# Mutating a nanobody against a Mov34/MPN/PAD-1 family protein

Target, from Planctomycetes bacterium Pla163: MDNRTVQIEIDPDQLARAIERSAAELPNEACGLLLGTDHGDGRVVVERVEPTRNATREPAADTFEVHPEDFVRLDGLARELGLDVVGVWHSHPDSAAIPSRTDTERAWPGWSYLIVGRAAHSDVHARSWRLDATARFAEERLLAPRGAVAVAS

Starting nanobody: QVQLQESGGGLVQPGGSLRLSCAASGRISRNALMSWFRQAPGKEREFVAVAGRSEDSTFYADSVQGRFTVSRDDAKNTVYLQMNSLKPEDTAVYYCAILEVDSGGRLRIYWGQGTQVTVSS

Backbone model:
């Protein structure tokens, strides 16, 4: 039996959008949606990393909730582009990119959960996760897109 | 399939109150977001309130903060909107929306048919 880890492909320029937004929202959590295609064979391709408003009460240091208007707007955008909403991203302003207990309790099966972490210094990193059949987060392998052409900004 | 039925709309004088209900048929995830939107004539539909997965996830538009209260009863698959101190600018069709991810990993946004609220002196 093949126990392959889910691979999630995100263009570095798109990943940078989450990192930049997470810095702009400090000390609060930032969040947003991932638009792309879940191929269903252990491969998720994210084409858009979109920031959203965080609808949790202020201060939102350890929780997040995507604003419902942004769900509606980005679901519409995904449909226009021929994509799906395949997951969500959020930031941990002062901890590692590892799901919290709250993240696990609130998660929807079938989605990728990209976390932008900042542990003890300015070093920023991203890791991606998905609920397994036991409702525990398993890490996804975060990769650059296959055959992608580098886009100069 | 989830179907939503709003009720409780009507005509009320300024300063009055109404309570809207939205009952869902079918299975709803406990992690679903149960929300209200509204649309006044000639305007785009706008967010009003959400009863999220926990009390910390409850959120209101600035225009209704302090006057409206959203709540949910998961046992009845129902979301409520208590509207107090109503103003003429609250006149709109109010829509229930439930947001969840289905068993196939797809985002689903279910809309009700709307209920009219008219605030008129």
């Amino acid at each position: 039996m093949d126990n392959r880890t889910v691979q999630i492909e995100i263009d570095p320029d798109q990943l940078a959008r989450a990192i930049e937004r997470s810095a702009a929202e400090l000390p609060n959590e930032a969040c947003g949606l991932l638009l792309g295609t879940d191929h269903g064979d252990g491969r998720v391709v994210v084409e858009r990393v979109e920031p959203t408003r965080n609808a949790t009460r202020e201060p939102a240091a350890d929780t997040f909730e995507v604003h419902p208007e942004d769900f509606v707007r980005l679901d519409g955008l995904a449909r226009e582009l021929g994509l799906d909403v395949v997951g969500v991203w959020h930031s941990h302003p002062d901890s590692a990119a590892i799901p919290s207990r709250t993240d696990t309790e609130r998660a929807w099966p079938g989605w990728s959960y990209l976390i932008v972490g900042r542990a003890a210094h300015s070093d920023v990193h991203a890791r991606s996760w998905r609920l397994d059949a036991t409702a525990r987060f398993a890490e996804e392998r975060l990769l650059a897109p296959r055959g992608a052409v580098a886009v100069a900004s | 399939q989830v179907q939503l039925q709003e009720s409780g709309g009507g005509l009320v004088q300024p300063g009055g109150s109404l309570r809207l209900s939205c009952a869902a048929s079918g299975r709803i995830s406990r992690n679903a977001l149960m929300s209200w939107f509204r649309q006044a004539p000639g305007k785009e539909r706008e967010f009003v309130a959400v009863a999220g997965r926990s009390e910390d996830s409850t959120f209101y538009a600035d225009s209704v903060q302090g006057r409206f209260t959203v709540s949910r009863d998961d046992a009845k698959n129902t979301v409520y909107l208590q509207m107090n101190s109503l103003k003429p600018e609250d006149t709109a069709v109010y829509y229930c929306a439930i947001l969840e991810v289905d068993s196939g990993g797809r985002l689903r946004i279910y809309w009700g048919q709307g209920t009219q609220v008219t605030v008129s002196s």

The target site combines a helical patch (Pro68, Glu69, Phe71, Val72, Asp75) with loops bearing Glu65, Arg106, Trp108 and Trp111. The nanobody meets it with its framework and all three binding loops, CDR1 to CDR3. Numbering is sequential along each chain and follows no antibody scheme.

All structures and effects on binding are computed, not measured. Each design is compared with its parent, the best design so far.

## Tyrosine in place of Asn31, asparagine in place of Ser57, glutamate in place of Phe59

In CDR1, Asn31 touches target Arg106 and Trp108 and hydrogen-bonds to the Ala107 backbone. In CDR2, Ser57 hydrogen-bonds to target Glu65, and Phe59 rests against target Ala55 and His67. Once these mutations are made, the predicted interaction is undermined, and the parent stays.

Tyr31 shifts to target Glu105 and Arg106, Asn57 keeps the hydrogen bond, and Glu59 makes only glancing contact. Lost packing at 31 or 59 may be responsible.

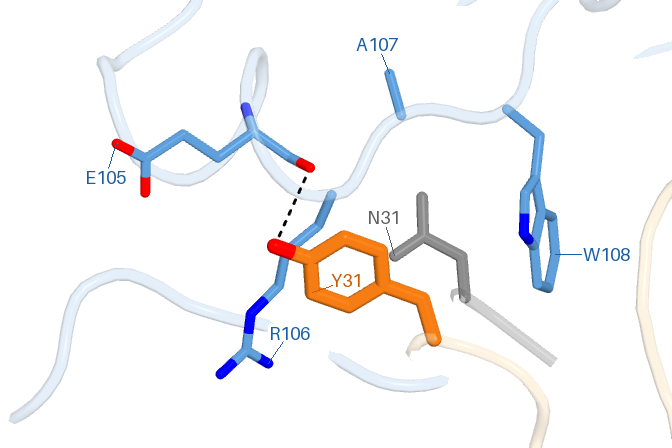
Tyrosine in place of Asn31 near target Glu105, Arg106 and Trp108, with the old side chain gray, the new one orange and target residues blue. In every panel, a dashed line is a polar contact in that particular model; a bond that most other predictions lack is treated as absent in the text.

## Phenylalanine in place of Leu33 and Ser57, isoleucine in place of Leu107

Leu33 contacts target Phe71, and Ser57 target Glu65. CDR3's Leu107 sits among target Phe71, Asp75, Val85 and Trp111. Swapped into the parent, the mutations impair modelled binding and are dropped.

Phe33 adds target Glu65, Phe57 trades its hydrogen bond for packing on target Ala55 and Thr56, and Ile107 keeps leucine's partners. The cost cannot be assigned to one mutation.

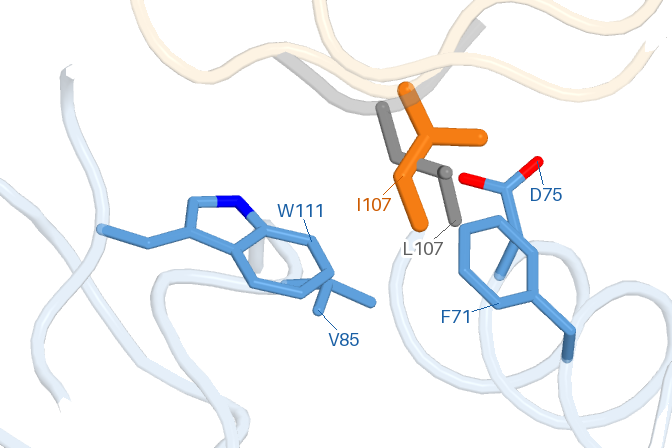
Isoleucine in place of Leu107, with target Phe71, Asp75, Val85 and Trp111.

## Leucine in place of Phe59 and Ile109, aspartate in place of Gly105

Phe59 meets target Ala55 and His67. In CDR3, the Gly105 backbone hydrogen-bonds to target Trp111, and Ile109 touches target Val72 and Asp75. Introduced into the parent, the mutations produce a large loss in predicted binding.

The nanobody cannot be placed reliably, so there are no contacts to interpret.

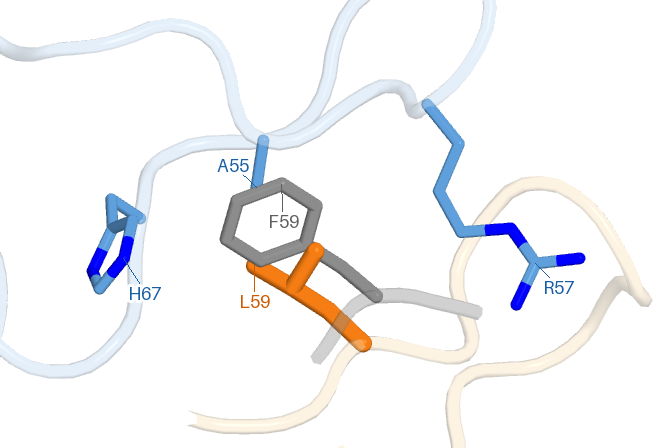
Leucine in place of Phe59, with target Ala55, Arg57 and His67.

## Proline in place of Ser57

Ser57 lies against target Glu65 and hydrogen-bonds to it. With proline, predicted affinity is maintained, and the parent stays.

Pro57 only grazes that glutamate, while binder Asp56 gains a salt bridge to target Arg106. The lost bond may be dispensable, or offset by the bridge.

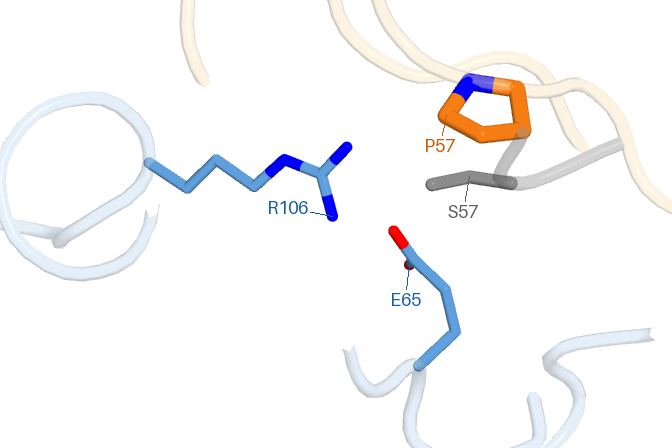
Proline in place of Ser57, with target Glu65 and Arg106.

## Tyrosine in place of Ala32

Ala32 in CDR1 just brushes target Trp108. The tyrosine form is predicted to perform worse than the parent.

The ring adds no firm contact, and neighbouring Asn31 loses target Arg106, suggesting that the bulk disturbs the loop.

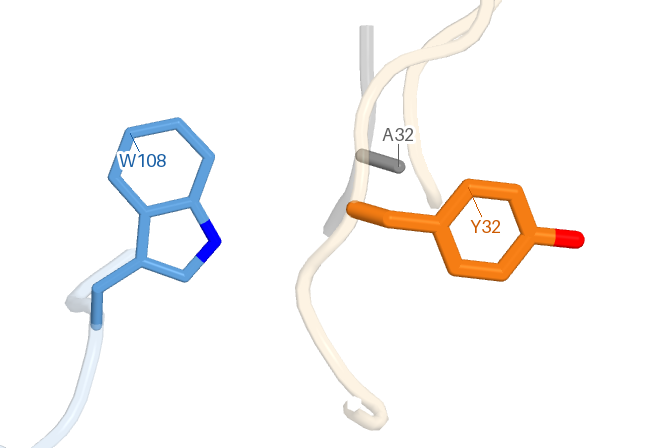
Tyrosine in place of Ala32, with target Trp108.

## Glycine in place of Leu99

Leu99 in CDR3 leans on target Phe71. Once it becomes glycine, the modelled interaction is preserved, and the parent stays.

That packing disappears, as does the bond from Gly105 to target Trp111, but Leu107 gains a backbone hydrogen bond with target Val85. The loop may compensate by resettling.

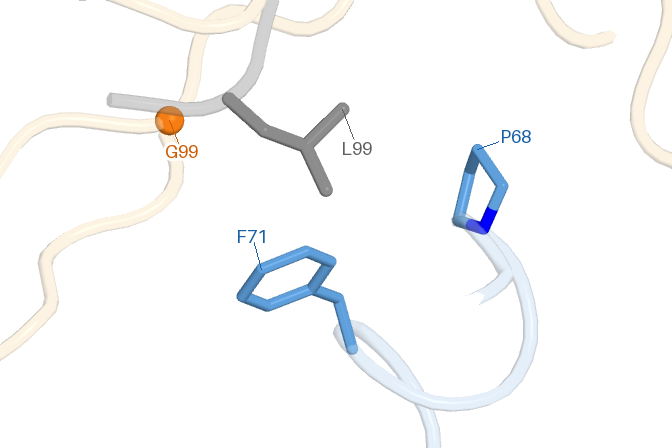
Glycine in place of Leu99, with target Pro68 and Phe71.

## Glutamine in place of Glu100

Glu100 in CDR3 scarcely reaches target Trp108. Swapped in, glutamine boosts predicted binding, and this design becomes the parent.

Gln100 is equally peripheral. Further along, binder Arg106 meets target Asp84, and Leu107 gains a backbone bond to target Val85 while leaving Asp75. Removing the negative charge may help indirectly, although both new contacts also appeared with Gly99 without benefit.

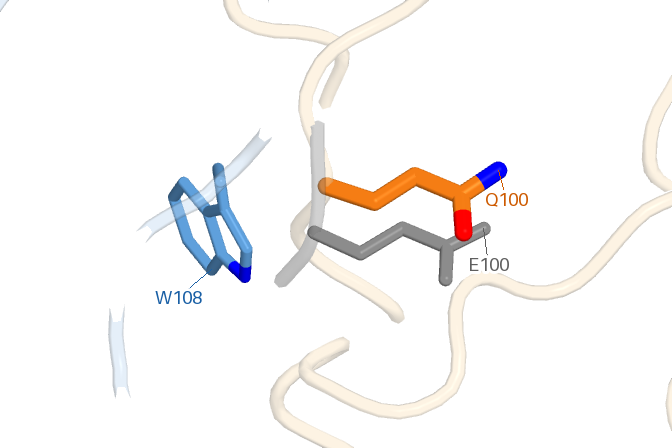
Glutamine in place of Glu100, with target Trp108.

## Serine in place of Gly105

Gly105 now skims target Val85, Val86, Gly110 and Trp111. Introduced into the parent, serine produces a large loss in computed binding.

Ser105 contacts target Gly110 and bonds through its backbone to target Trp111, while Leu107 loses its bond to target Val85. A shifted loop is possible, but these contacts hardly explain so large a loss.

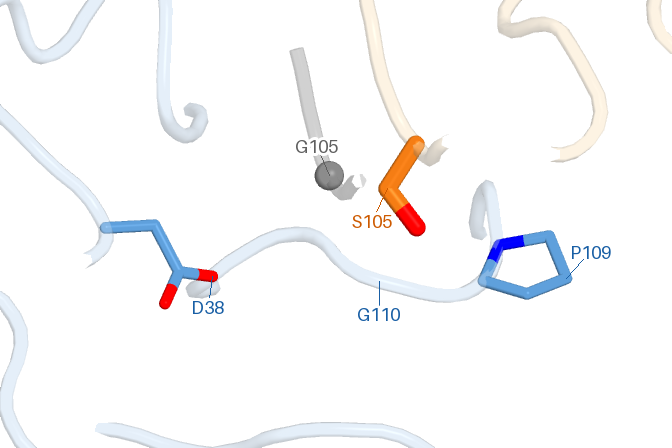
Serine in place of Gly105, with target Asp38, Pro109 and Gly110.

## Asparagine in place of Leu33, isoleucine in place of Val50, alanine in place of Gly105

Leu33 touches target Phe71 and Trp108, Val50 meets target Pro68, and Gly105 lies loosely by target Gly110. Predicted affinity worsens sharply with these mutations.

Polar Asn33 gives up the packing on both aromatic rings, a plausible cost. Ile50 keeps its partner and Ala105 makes little contact, though either could contribute.

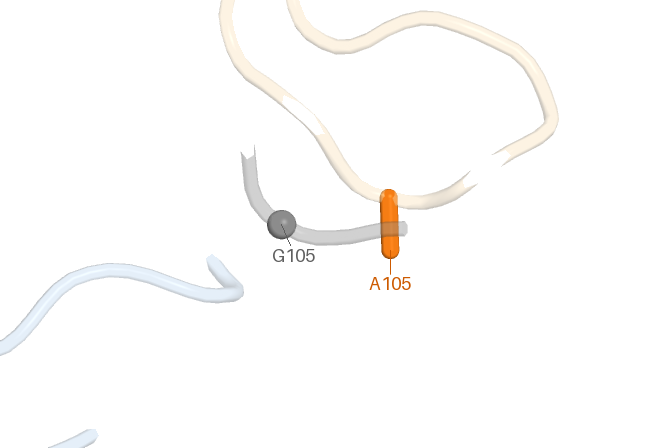
Alanine in place of Gly105, with the old binder laid onto the new pose and no target residue close enough to draw.

## Isoleucine in place of Val50

Val50 in CDR2 sits against target Pro68. The isoleucine form is predicted to perform worse than the parent.

The contacts are unchanged and offer no explanation. Perhaps there is no room for another carbon.

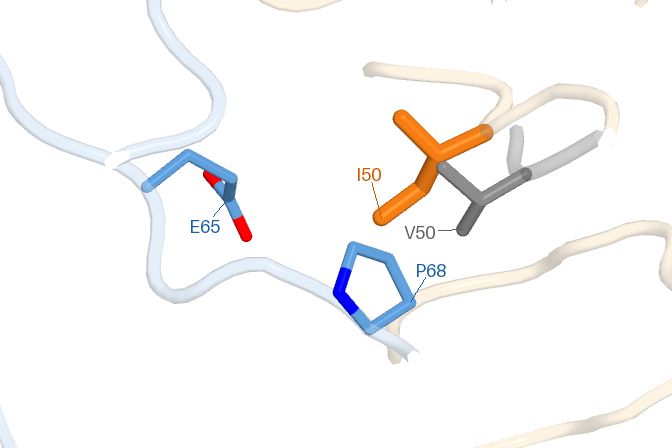
Isoleucine in place of Val50, with target Glu65 and Pro68.

## Phenylalanine in place of Gly52

Gly52 in CDR2 has no consistent target contact. Once phenylalanine is introduced, the predicted interaction is strengthened, and the mutation joins Gln100 in the parent.

Phe52 lies against target Ala55 and Glu65, probably filling space that glycine leaves empty. CDR3 regains target Asp75 while losing its Asp84 contact and Val85 backbone bond.

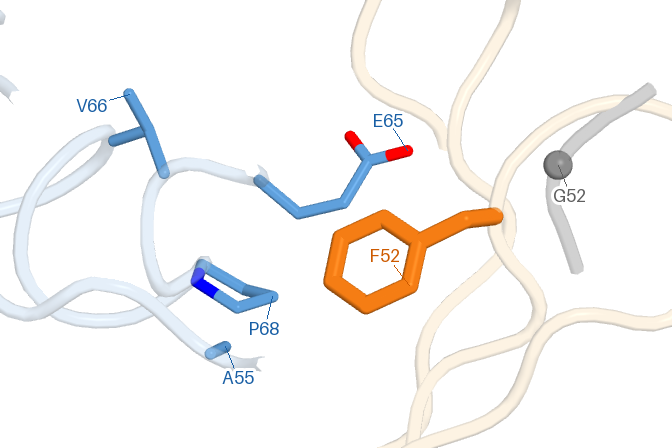
Phenylalanine in place of Gly52, with target Ala55, Glu65, Val66 and Pro68.

## Valine in place of Ile28, leucine in place of Asn31, isoleucine in place of Leu99

Ile28 in CDR1 makes no lasting contact. Asn31 bonds to the target's Ala107 backbone and touches Trp108, and Leu99 meets target Phe71. Swapped in together, the mutations boost modelled binding, and all three are carried forward.

Val28 still lacks a steady partner, Leu31 rests on target Arg106 and Trp108, and Ile99 spans target Pro68 and Phe71. Broader nonpolar packing may outweigh the lost hydrogen bond, but no single mutation can be credited.

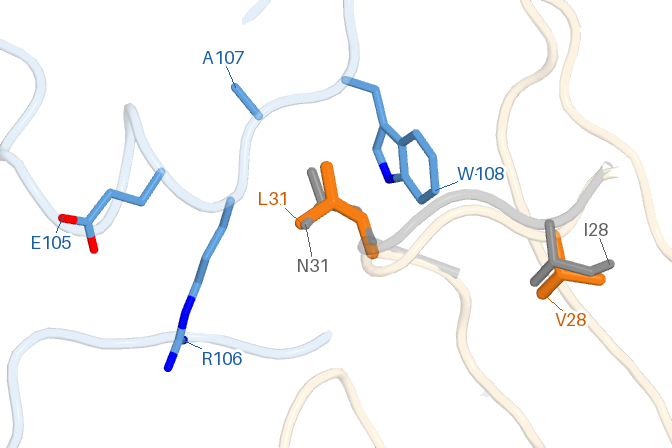
Leucine in place of Asn31 and valine in place of Ile28, with target Arg106, Ala107 and Trp108.

## Tyrosine in place of Ser57

In this parent, Ser57 has no stable target contact. Tyrosine produces no net change in predicted binding and is not kept.

Tyr57 bonds to the target's Ala55 backbone and touches Thr56 and Glu65. Binder Phe59 loses target His67, which may cancel the gain.

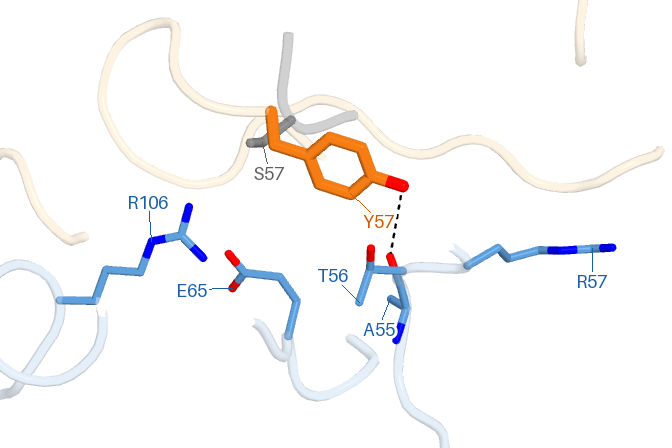
Tyrosine in place of Ser57, with target Ala55, Thr56 and Glu65.

## Tryptophan in place of Arg53, leucine in place of Gln100, proline in place of Val101

CDR2's Arg53 forms a salt bridge with target Glu65 and lies against the like-charged target Arg106. Gln100 touches target Trp108, and Val101 both target Trp108 and Trp111. Expected affinity worsens, so the parent stays.

Trp53 removes the charge repulsion but also the salt bridge. Leu100 loosens from target Trp108, while Pro101 keeps both partners. The missing bridge is one possible cause.

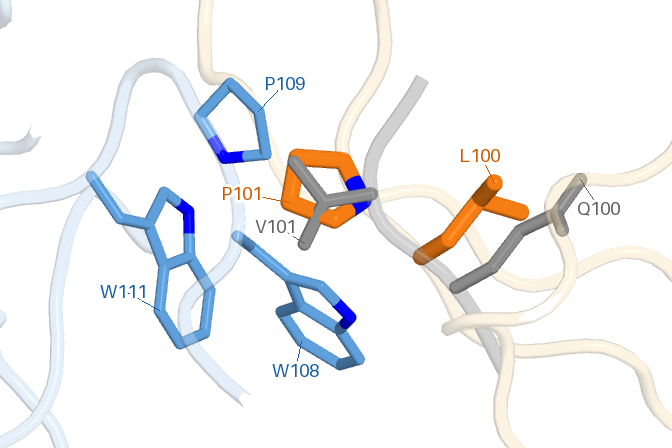
Proline in place of Val101 and leucine in place of Gln100, with target Trp108, Pro109 and Trp111.

## Isoleucine in place of Leu31, phenylalanine in place of Leu33, methionine in place of Leu107

Leu31 contacts target Arg106 and Trp108. Leu33 and Leu107 share target Phe71, and Leu107 also reaches target Asp75, Val85 and Trp111. This form is predicted to perform far worse than the parent.

Ile31 nearly loses contact, Phe33 adds target Pro68 as Ile99 loses it, and Met107 exchanges target Asp75 and Val85 for Trp108. All three remain hydrophobic, so shape probably matters.

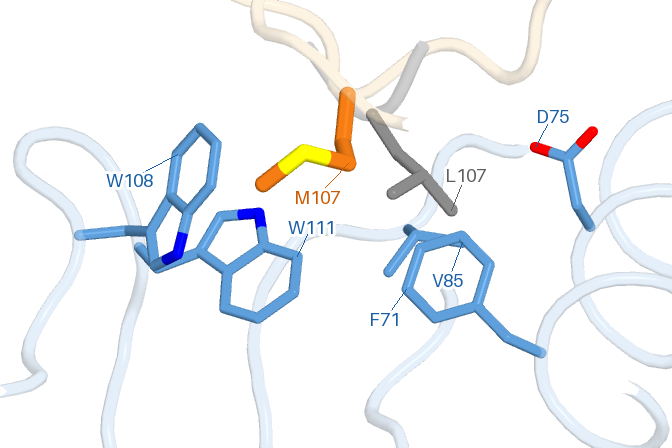
Methionine in place of Leu107, with target Phe71, Asp75, Val85, Trp108 and Trp111.

## Asparagine in place of Gly105

The Gly105 backbone hydrogen-bonds to target Trp111. Once asparagine is introduced, the computed interaction is preserved, and the parent stays.

Asn105 trades that bond for contact with target Gly110. Glycine therefore seems not to be essential, although serine was tried in a different parent.

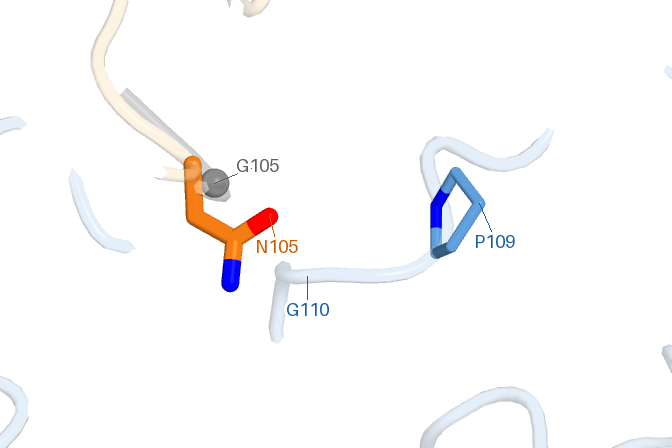
Asparagine in place of Gly105, with target Pro109 and Gly110.

## What the target wants

The best design carries Val28, Leu31, Phe52, Ile99 and Gln100. It is predicted to bind far better than the start, with a confidently modelled interface.

Final nanobody: QVQLQESGGGLVQPGGSLRLSCAASGRVSRLALMSWFRQAPGKEREFVAVAFRSEDSTFYADSVQGRFTVSRDDAKNTVYLQMNSLKPEDTAVYYCAIIQVDSGGRLRIYWGQGTQVTVSS

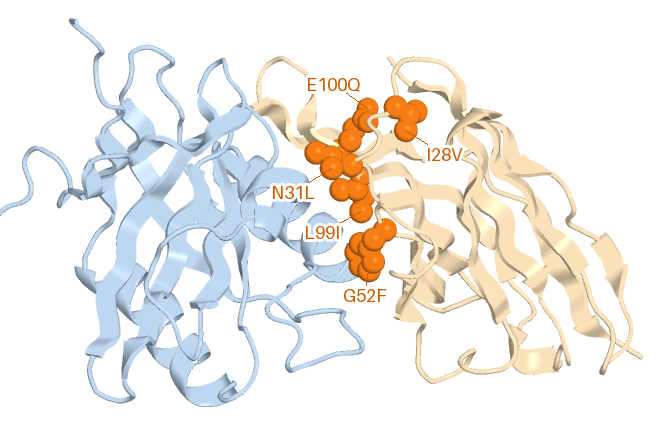
The final complex, with the target pale blue, the binder pale orange and side chains that differ from the start as orange spheres.

The predictions favor a broad hydrophobic face over the target's helical patch: aromatic framework residues Phe37, Phe47 and Trp111 (never varied), with aliphatic Leu33, Val50, Ile99, Leu107 and Ile109. Around target Trp108, they favor nonpolar Leu31 and Val101, and neutral glutamine over glutamate at 100. In CDR2, they favor an aromatic ring at 52 and retain Arg53, both facing target Glu65, with Phe59 on target Ala55 and His67.

They argue against binder Tyr32, Ile50 and especially Ser105. Combinations that replace Leu33, Arg53, Phe59 or Leu107 also fare worse, though individual blame is uncertain. Extra contacts alone, as with Tyr57, do not guarantee stronger predicted binding.